# Nanobody substitutions against a Bacteroidota 4'-phosphopantetheinyl transferase

The target was a 4'-phosphopantetheinyl transferase from Bacteroidota, or possibly one domain of it. The site spanned helices, strands and loops, and included an aromatic patch, an exposed loop and a partly hydrophobic pocket with arginines nearby.

Target sequence: MIQNTKREVFFRTLEILIKDFNCRDEYDDLGVKFYKIELSNFQKLAPSLMPFLSHSESNRANRFHFVKDKNTFVICRTVLKFLLAEQTGLDIHNIFIESDSNKKPFLPSHPSVHFNISHATDYAIIAIAKSPVGVDIEYVNKEFNFEDILPTVFNKSEIDEVNTSGGHVTFYKLWTRKEAIVKAIGVGIDDNISEIISLDGCQNIPSEFLGPIKQLQVFSFKLNEDYFGAVAISETSKCPDKLLFYQIPNTFLFSKEA

Starting nanobody (VHH): EVKLVESGGGLVQPGGSLRLSCAASGFLVGFYRMGWYRQTPGKQRDLVADIYSSGRIYYGDSVKGRFTISRDNTKNTVYLQMNSLKPEDTAVYYCARDDLWQDPDSIYWGQGTQVTVSS

The predicted pose of the binder on its target:
């Protein structure tokens, strides 16, 4: 019985380039647009954004016990909905985000519009793409003690890399790659997430983990000295020189208050 | 596969103590909002305690000062230390991982562990 064919996934670190939000009309080489949100710029506006949320989204927002976390959710969901409205031509009040059977959010009205979001502390990243996409960013906590838990999520070769190369930096690089992949594929992964080797270069990943995705590339990046991230981009073999991120301007939500 | 396994439930007398454990696999507990919920028959699951990825902690009013949530990132485990137990604390206790960016109903649940407080 022939089982578990493998597909190549390419892992690389790229520098980012921050672009002016108003210069967004060009597609990048990857068929994806990345947006960066500095969350502190919008914290005071968040309560006024609640009318843009659906009933279920408002209920979700109200389950946060700390105001900053509630505001972060409201800001991120509202920016995401406005970007999706722009992408689809729909009015924002007709953007209905649902979850599929694997708990991945999607837009039922426009299933060919793929998106993903991640936030950490002061920043959020949104990806909108023509094919499945995943993003993950993390604040690098140098006090995080990961030594005994590495076998839970990492293969032996990845553990060796963490122990010999960069400690926390390598840990967050490899971890964000795995999280970005999981978010891009949108299906549950077995207890053996360690079988998804996320070391630099070309890695062979069992086809069962990729599902219908035929090609996947994963790019690590530093947002700044304190934040590591990764993006997983399907259905492309292109490797650009830099990842292009559009900065959401401070005024993005001012004119959109209800 | 995200998997949460609760343990440590049981029968205890009023005023007693129990420690619940939630062993996680398929992800790292330190990167997610983890919580303990409880449910009595015919009611919705009520939040008991949360620990956020940042380390910030929230307790429900009925357990504040009596219960302590903690996590051990090296064992990938979340704990609920329950002291001064009352008959009102009798419930099935569930460990949960809340994915902040998912649909509101996209919480991963464990199978639950029964806690019974009676003389």
């Amino acid at each position: 019985m022939i089982q578990n064919t493998k597909r190549e996934v390419f892992f690389r670190t790229l520098e980012i380039l921050i672009k002016d939000f108003n210069c967004r009309d060009e597609y990048d080489d990857l068929g994806v647009k990345f947006y960066k949100i500095e969350l502190s710029n919008f914290q005071k506006l968040a309560p006024s954004l609640m009318p843009f949320l659906s009933h279920s989204e408002s209920n979700r927002a109200n389950r946060f016990h700390f105001v900053k976390d509630k505001n972060t959710f409201v800001i991120c969901r509202t920016v995401l909905k406005f970007l999706l409205a722009e992408q689809t031509g729909l009015d924002i009040h007709n953007i209905f985000i649902e979850s599929d059977s694997n708990k991945k959010p999607f837009l039922p009205s426009h299933p060919s519009v793929h998106f993903n979001i991640s936030h950490a502390t002061d920043y959020a990243i949104i990806a909108i793409a023509k094919s499945p996409v995943g993003v993950d960013i993390e604040y690098v906590n140098k006090e995080f003690n990961f030594e005994d838990i590495l076998p839970t999520v990492f293969n032996k070769s990845e553990i060796d890399e963490v122990n010999t190369s960069g400690g926390h930096v390598t840990f967050y690089k490899l971890w964000t790659r795995k999280e970005a992949i999981v978010k891009a594929i949108g299906v549950g992964i077995d207890d053996n997430i360690s079988e998804i080797i996320s070391l630099d270069g070309c890695q062979n990943i069992p086809s069962e983990f990729l599902g219908p995705i035929k090609q996947l590339q994963v790019f690590s990046f530093k947002l700044n000295e304190d934040y590591f991230g990764a993006v997983a981009i399907s259905e492309t073999s292109k490797c650009p020189d830099k990842l292009l991120f559009y900065q959401i301007p401070n005024t993005f939500l001012f004119s959109k208050e209800a | 596969e995200v998997k949460l396994v609760e343990s440590g439930g049981g029968l205890v007398q009023p005023g007693g103590s129990l420690r619940l454990s939630c062993a996680a696999s398929g992800f790292l507990v330190g990167f997610y909002r983890m919580g303990w919920y409880r449910q009595t028959p015919g009611k919705q699951r009520d939040l008991v305690a949360d620990i956020y990825s940042s380390g910030r902690i929230y307790y429900g009013d009925s357990v504040k000062g009596r219960f302590t949530i903690s996590r051990d990132n090296t064992k990938n485990t979340v704990y609920l230390q329950m002291n001064s137990l009352k008959p009102e604390d009798t419930a099935v206790y569930y460990c949960a991982r809340d994915d902040l960016w998912q649909d509101p109903d996209s919480i991963y649940w464990g199978q639950g562990t029964q806690v019974t407080v009676s003389s």

All structures and binding effects here were computed, and only experiments could confirm them. Each variant was compared with the reference, meaning the best design up to that point. Numbering is sequential along each chain and follows no antibody scheme.

## CDR3 and the neighbouring CDR2 contacts

Asp103 to Pro, in the binder's CDR3, was predicted to be neutral. The aspartate had only grazed target Ile97 and Ser99, and proline settled against Ser99. With little contact to lose, this position apparently tolerated a rigid, uncharged residue. The starting design remained the reference.

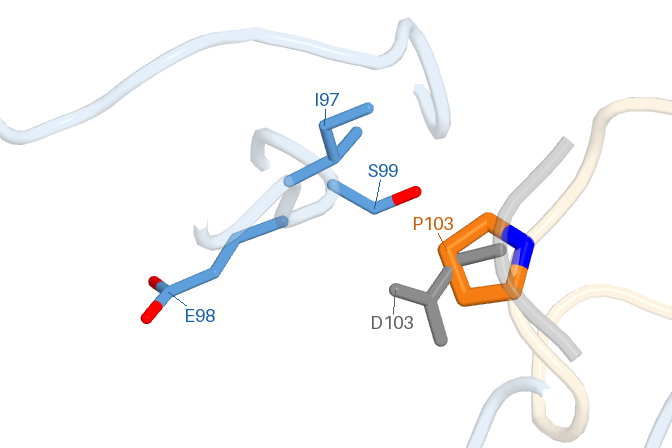
Asp103 to Pro near target Ile97, Glu98 and Ser99, with the old side chain gray, the new one orange and target residues blue. Throughout, dashed lines are the polar contacts of just the one model drawn; the text goes by what most predictions agree on, which may be fewer bonds.

Asp99 to Tyr, also in CDR3, gave a large predicted loss and was dropped. Asp99 had made a backbone hydrogen bond with target Arg60. The variant could not be placed reliably on the target, so disruption of the loop by the bulky ring was only a possible explanation.

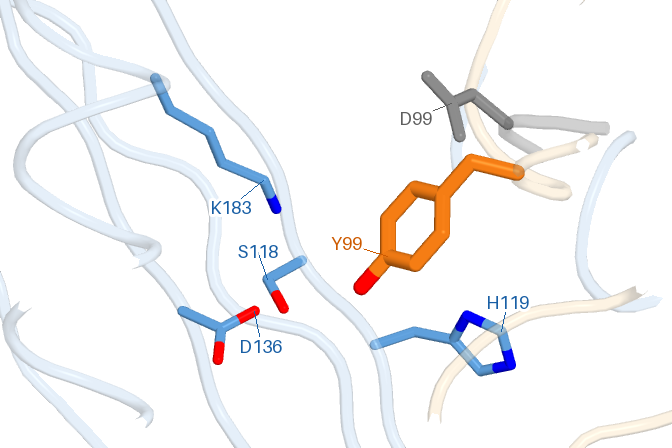
Asp99 to Tyr, shown with target Ser118, His119, Asp136 and Lys183.

Changing CDR3's Trp101 to Thr was predicted to be neutral and was not kept. Tryptophan had occupied the pocket lined by target Thr72, Cys76, Ile117 and His119, hydrogen bonding to the histidine. Threonine still touched Cys76, Ile117 and His119 but lost that bond, while binder Glu1 lost a backbone hydrogen bond with target Asp190. The large indole seemed to offer little net advantage.

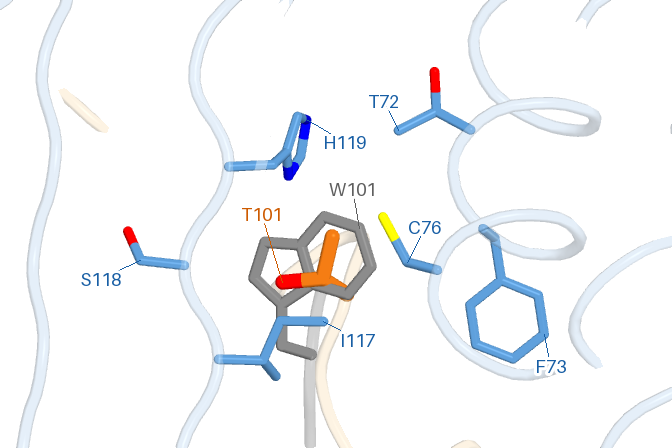
Trp101 to Thr among target Thr72, Cys76, Ile117 and His119.

In CDR2, Tyr58 to Thr was predicted to be deleterious, so tyrosine stayed. Its ring had rested against His65 and Phe66 on the target's exposed loop. A short threonine would plausibly fail to cover those rings, although the variant yielded no trustworthy pose to check this against.

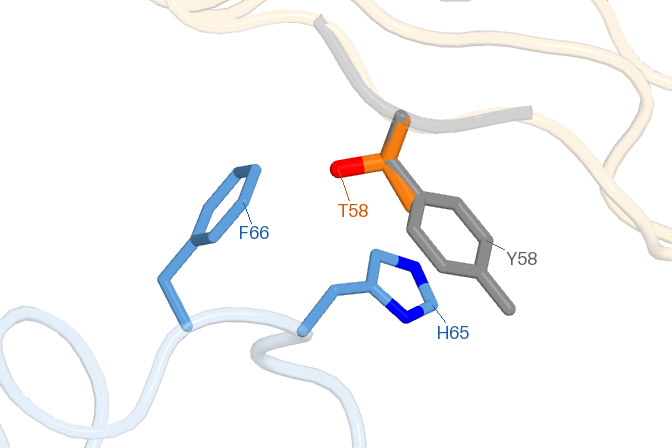
Tyr58 to Thr beside target His65 and Phe66, with the variant laid onto the earlier design's pose.

Back in CDR3, Trp101 to Tyr produced no clear predicted change, leaving the reference as it was. Tyrosine contacted target Phe64, Thr72, Phe73 and His119, giving up Cys76, Ile117 and the hydrogen bond to His119. Binder Asp103 gained a hydrogen bond to target Ser99. The new contacts may simply have balanced the old.

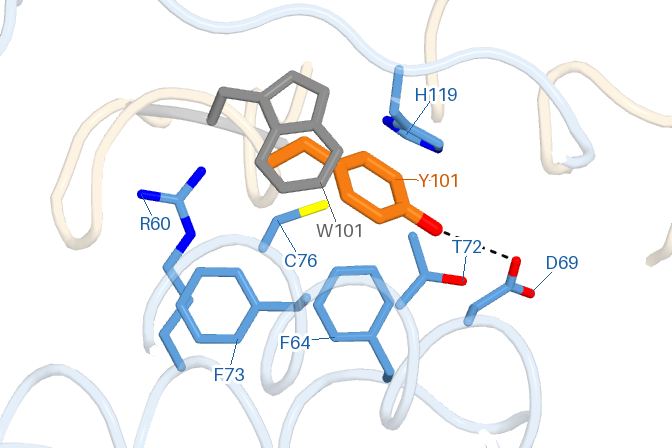
Trp101 to Tyr with target Phe64, Thr72, Phe73, Cys76 and His119.

Arg56 to Lys in CDR2, together with Pro104 to Asn in CDR3, was predicted to be neutral. Lysine stayed against target Phe66 but lacked arginine's salt bridge to Asp69, and asparagine only brushed target Arg60, where proline had made firm contact. Binder Arg33 also no longer sat close to that arginine, so reduced repulsion may have offset the losses. Neither substitution was retained.

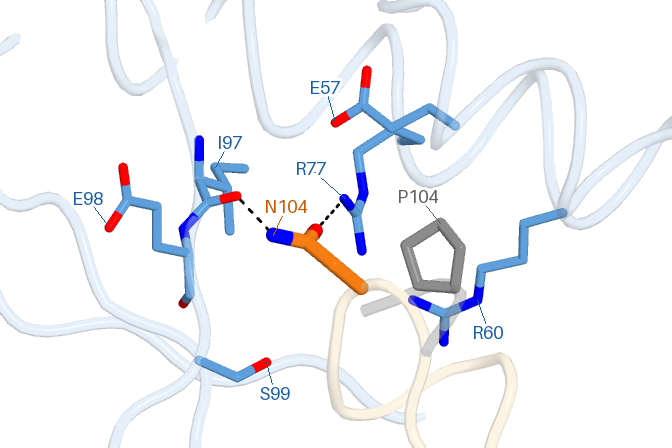
Pro104 to Asn near target Glu57, Arg60 and Arg77, with the old binder laid onto the new pose.

## The pocket, CDR1 and CDR2

Arg33 to Ile in CDR1, paired with Trp101 to Leu in CDR3, brought a large predicted gain. Isoleucine made no lasting target contact, but it removed a positive charge from beside target Arg60. Leu101 nestled against target Cys76, Ile117, Ser118 and His119 and made a backbone hydrogen bond with Arg77. Its binder neighbour Leu100 gained contacts with target Asp69, Thr72 and Phe73.

Both charge relief and a better seated CDR3 were plausible causes, and this variant could not separate them. It became the reference, carrying both substitutions forward.

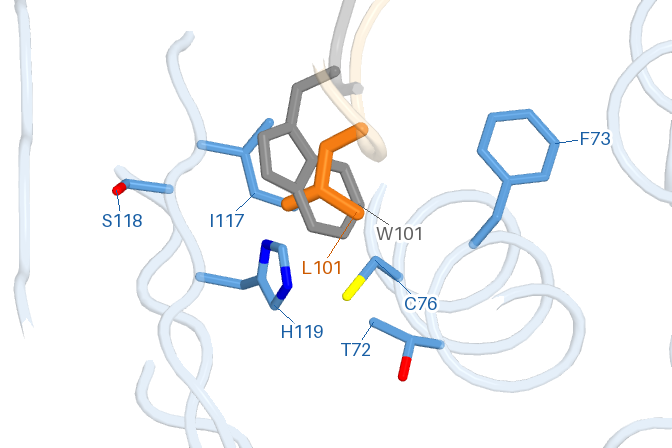
Trp101 to Leu among target Cys76, Ile117, Ser118 and His119.

Leu101 to Phe was predicted to be strongly deleterious, and leucine was kept. Phenylalanine preserved the same pocket partners and backbone bond, so its own contacts did not explain the result. Elsewhere, binder Thr74 gained contact with target Asn145, but binder Leu100 lost a backbone hydrogen bond with target Arg60, and binder Asp103 lost a salt bridge to target Arg77. The ring may have fitted at the expense of the surrounding loop.

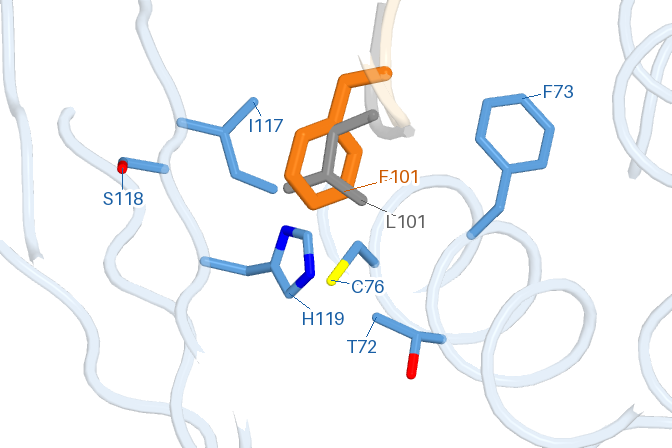
Leu101 to Phe with target Cys76, Ile117, Ser118 and His119.

Combining Phe31 to Tyr in CDR1 with Arg56 to Tyr in CDR2 led to a large predicted loss, and neither was adopted. Phe31 had sat in the target's aromatic patch among Glu138, Phe144, Phe171, Tyr172 and Trp175. Tyr31 hydrogen bonded to Tyr172 but touched only that residue and Glu138. Tyr56, like the arginine, lay against target Phe66.

Binder Tyr32 lost its hydrogen bond to target Glu179, and binder Tyr58 and Thr74 lost contact with target Phe66 and Asp148, respectively. A new hydrogen bond from binder Tyr108 to the backbone of target Asn102 did not compensate. The hydroxyl at position 31 may have kept the ring from seating fully, though neither substitution was tested alone.

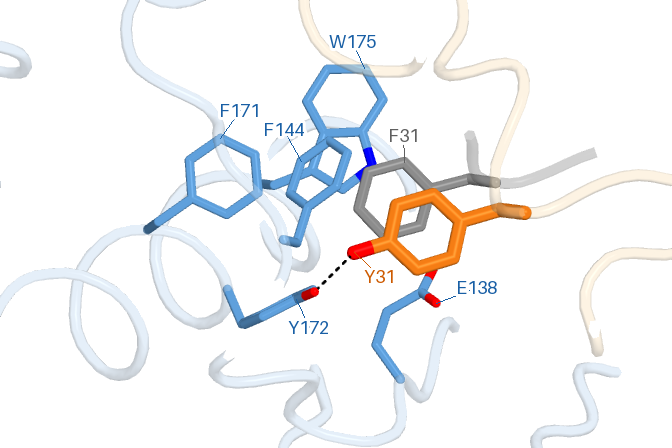
Phe31 to Tyr among target Glu138, Phe144, Phe171, Tyr172 and Trp175.

Ile57 to Lys in CDR2, with Leu101 to Phe, was predicted to be strongly deleterious and was discarded. Either side chain at position 57 merely skimmed target Phe66. Phe101 reached target Thr72 and Phe73 but lost Ser118 and the backbone bond with Arg77, while binder Leu100 parted from target Asp69. Given its effect alone, phenylalanine could have accounted for the loss.

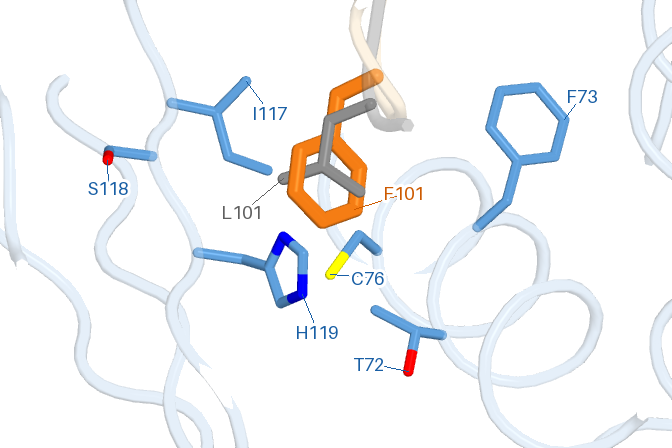
Leu101 to Phe beside target Thr72, Phe73, Cys76 and His119.

Leu101 to Phe plus Asp103 to Gly, both in CDR3, gave a predicted loss, so the reference stood. Phe101 lacked leucine's contact with target Ser118 and its backbone bond with Arg77. Gly103 exchanged the salt bridge to target Arg77 for a backbone hydrogen bond with Ser99. Binder Leu100 lost target Asp69, and binder Gln102 and Pro104 lost their hold on target Arg60. Any flexibility that glycine added was apparently too little to accommodate the ring fully.

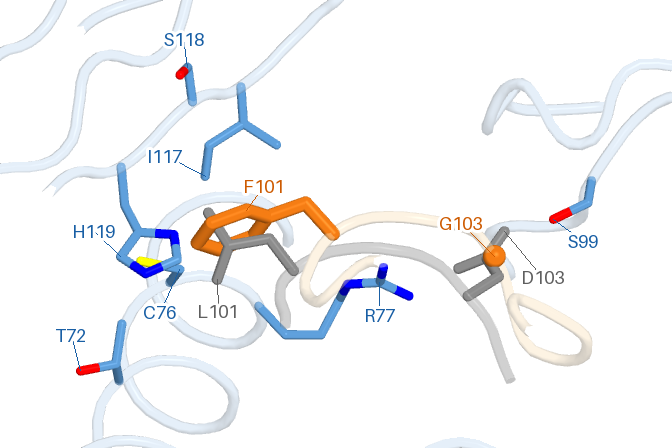
Leu101 to Phe and Asp103 to Gly with target Cys76, Arg77, Ser99 and His119.

Returning Ile33 to Arg, alongside Ser53 to Gly in CDR2, caused a large predicted loss and was not carried forward. Position 53 had no persistent target contact either way, and Arg33 made only glancing contact with target Arg63, Phe64 and His65. Restoring positive charge near the target's arginines was a reasonable suspect, but glycine could also have loosened CDR2.

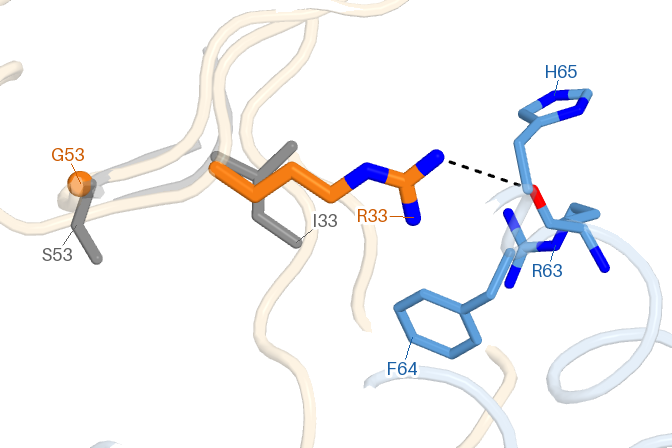
Ile33 to Arg and Ser53 to Gly, shown with target Arg63, Phe64 and His65.

## The edges of the interface

Pro104 to Glu in CDR3 was predicted to be beneficial. Proline had leaned on target Arg60, and glutamate kept that contact while reaching Arg63 to form a salt bridge. Binder Asp105 gained a hydrogen bond to target Ser99, although binder Leu100 lost its backbone bond with target Arg60. Charge pairing was the likely benefit, consistent with the lack of gain from uncharged asparagine in an earlier double substitution. Glu104 joined the reference.

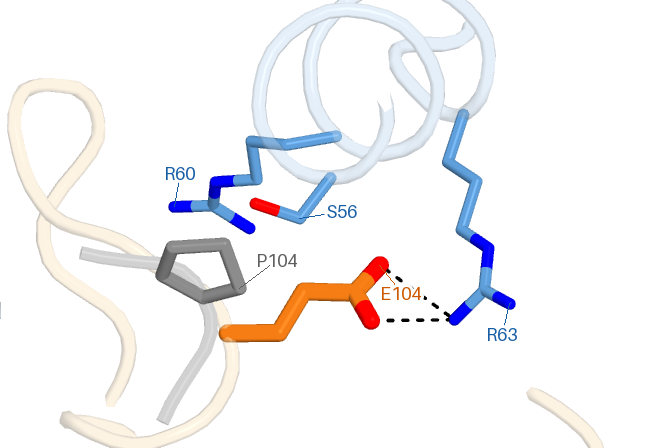
Pro104 to Glu beside target Ser56, Arg60 and Arg63.

Ser54 to Asp in CDR2 yielded a predicted gain and was kept. Neither residue touched the target consistently, so contacts offered no explanation. Longer-range electrostatics or an effect on CDR2's shape remained possibilities.

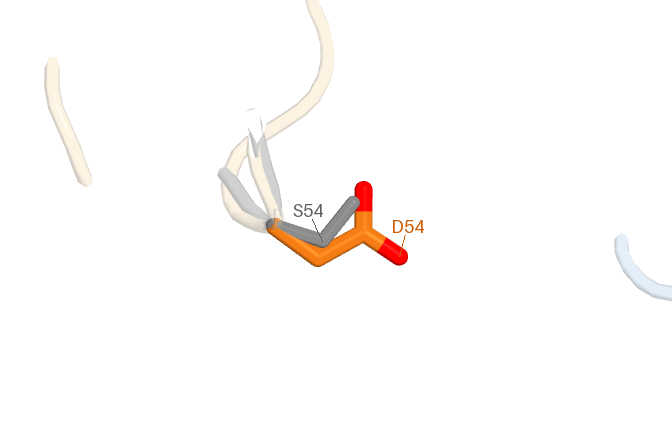
Ser54 to Asp, with no target residue close enough to be drawn.

## What the target favored

The best design overall combined Arg33 to Ile, Ser54 to Asp, Trp101 to Leu and Pro104 to Glu. It showed a large predicted gain over the start, with a confidently modelled interface.

Final sequence: EVKLVESGGGLVQPGGSLRLSCAASGFLVGFYIMGWYRQTPGKQRDLVADIYSDGRIYYGDSVKGRFTISRDNTKNTVYLQMNSLKPEDTAVYYCARDDLLQDEDSIYWGQGTQVTVSS

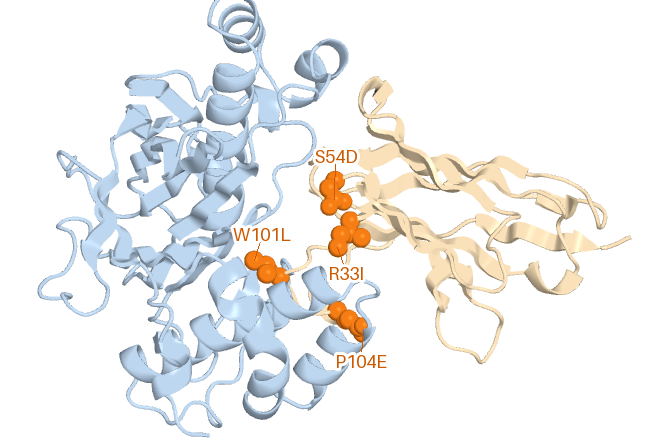
The whole final complex, with the target pale blue, the binder pale orange and side chains that differ from the start as orange spheres.

The predictions favored a binder with hydrophobic anchors in both CDR1 and CDR3. In CDR1, Leu28 and Phe31 covered the patch around target Phe171 and Trp175, while binder Tyr32 hydrogen bonded to target Glu179. In CDR3, Leu100 lay against target Phe64 and Phe73, and an aliphatic Leu101 suited the pocket at target Cys76 and Ile117. CDR2 supplied aromatic rings, Tyr52 and Tyr58, for the target's His65 and Phe66 loop.

Around these anchors, the models favored acidic side chains facing the target's arginines: binder Asp98 with Arg60, Asp103 with Arg77 and Glu104 with Arg63. Aspartate was also preferred at binder position 54. The predictions argued against Tyr99, Thr58 and Phe in place of Leu101 in the binder. Less certainly, because they were changed only alongside other positions, they also disfavored a positive charge at 33 and an added hydroxyl at 31.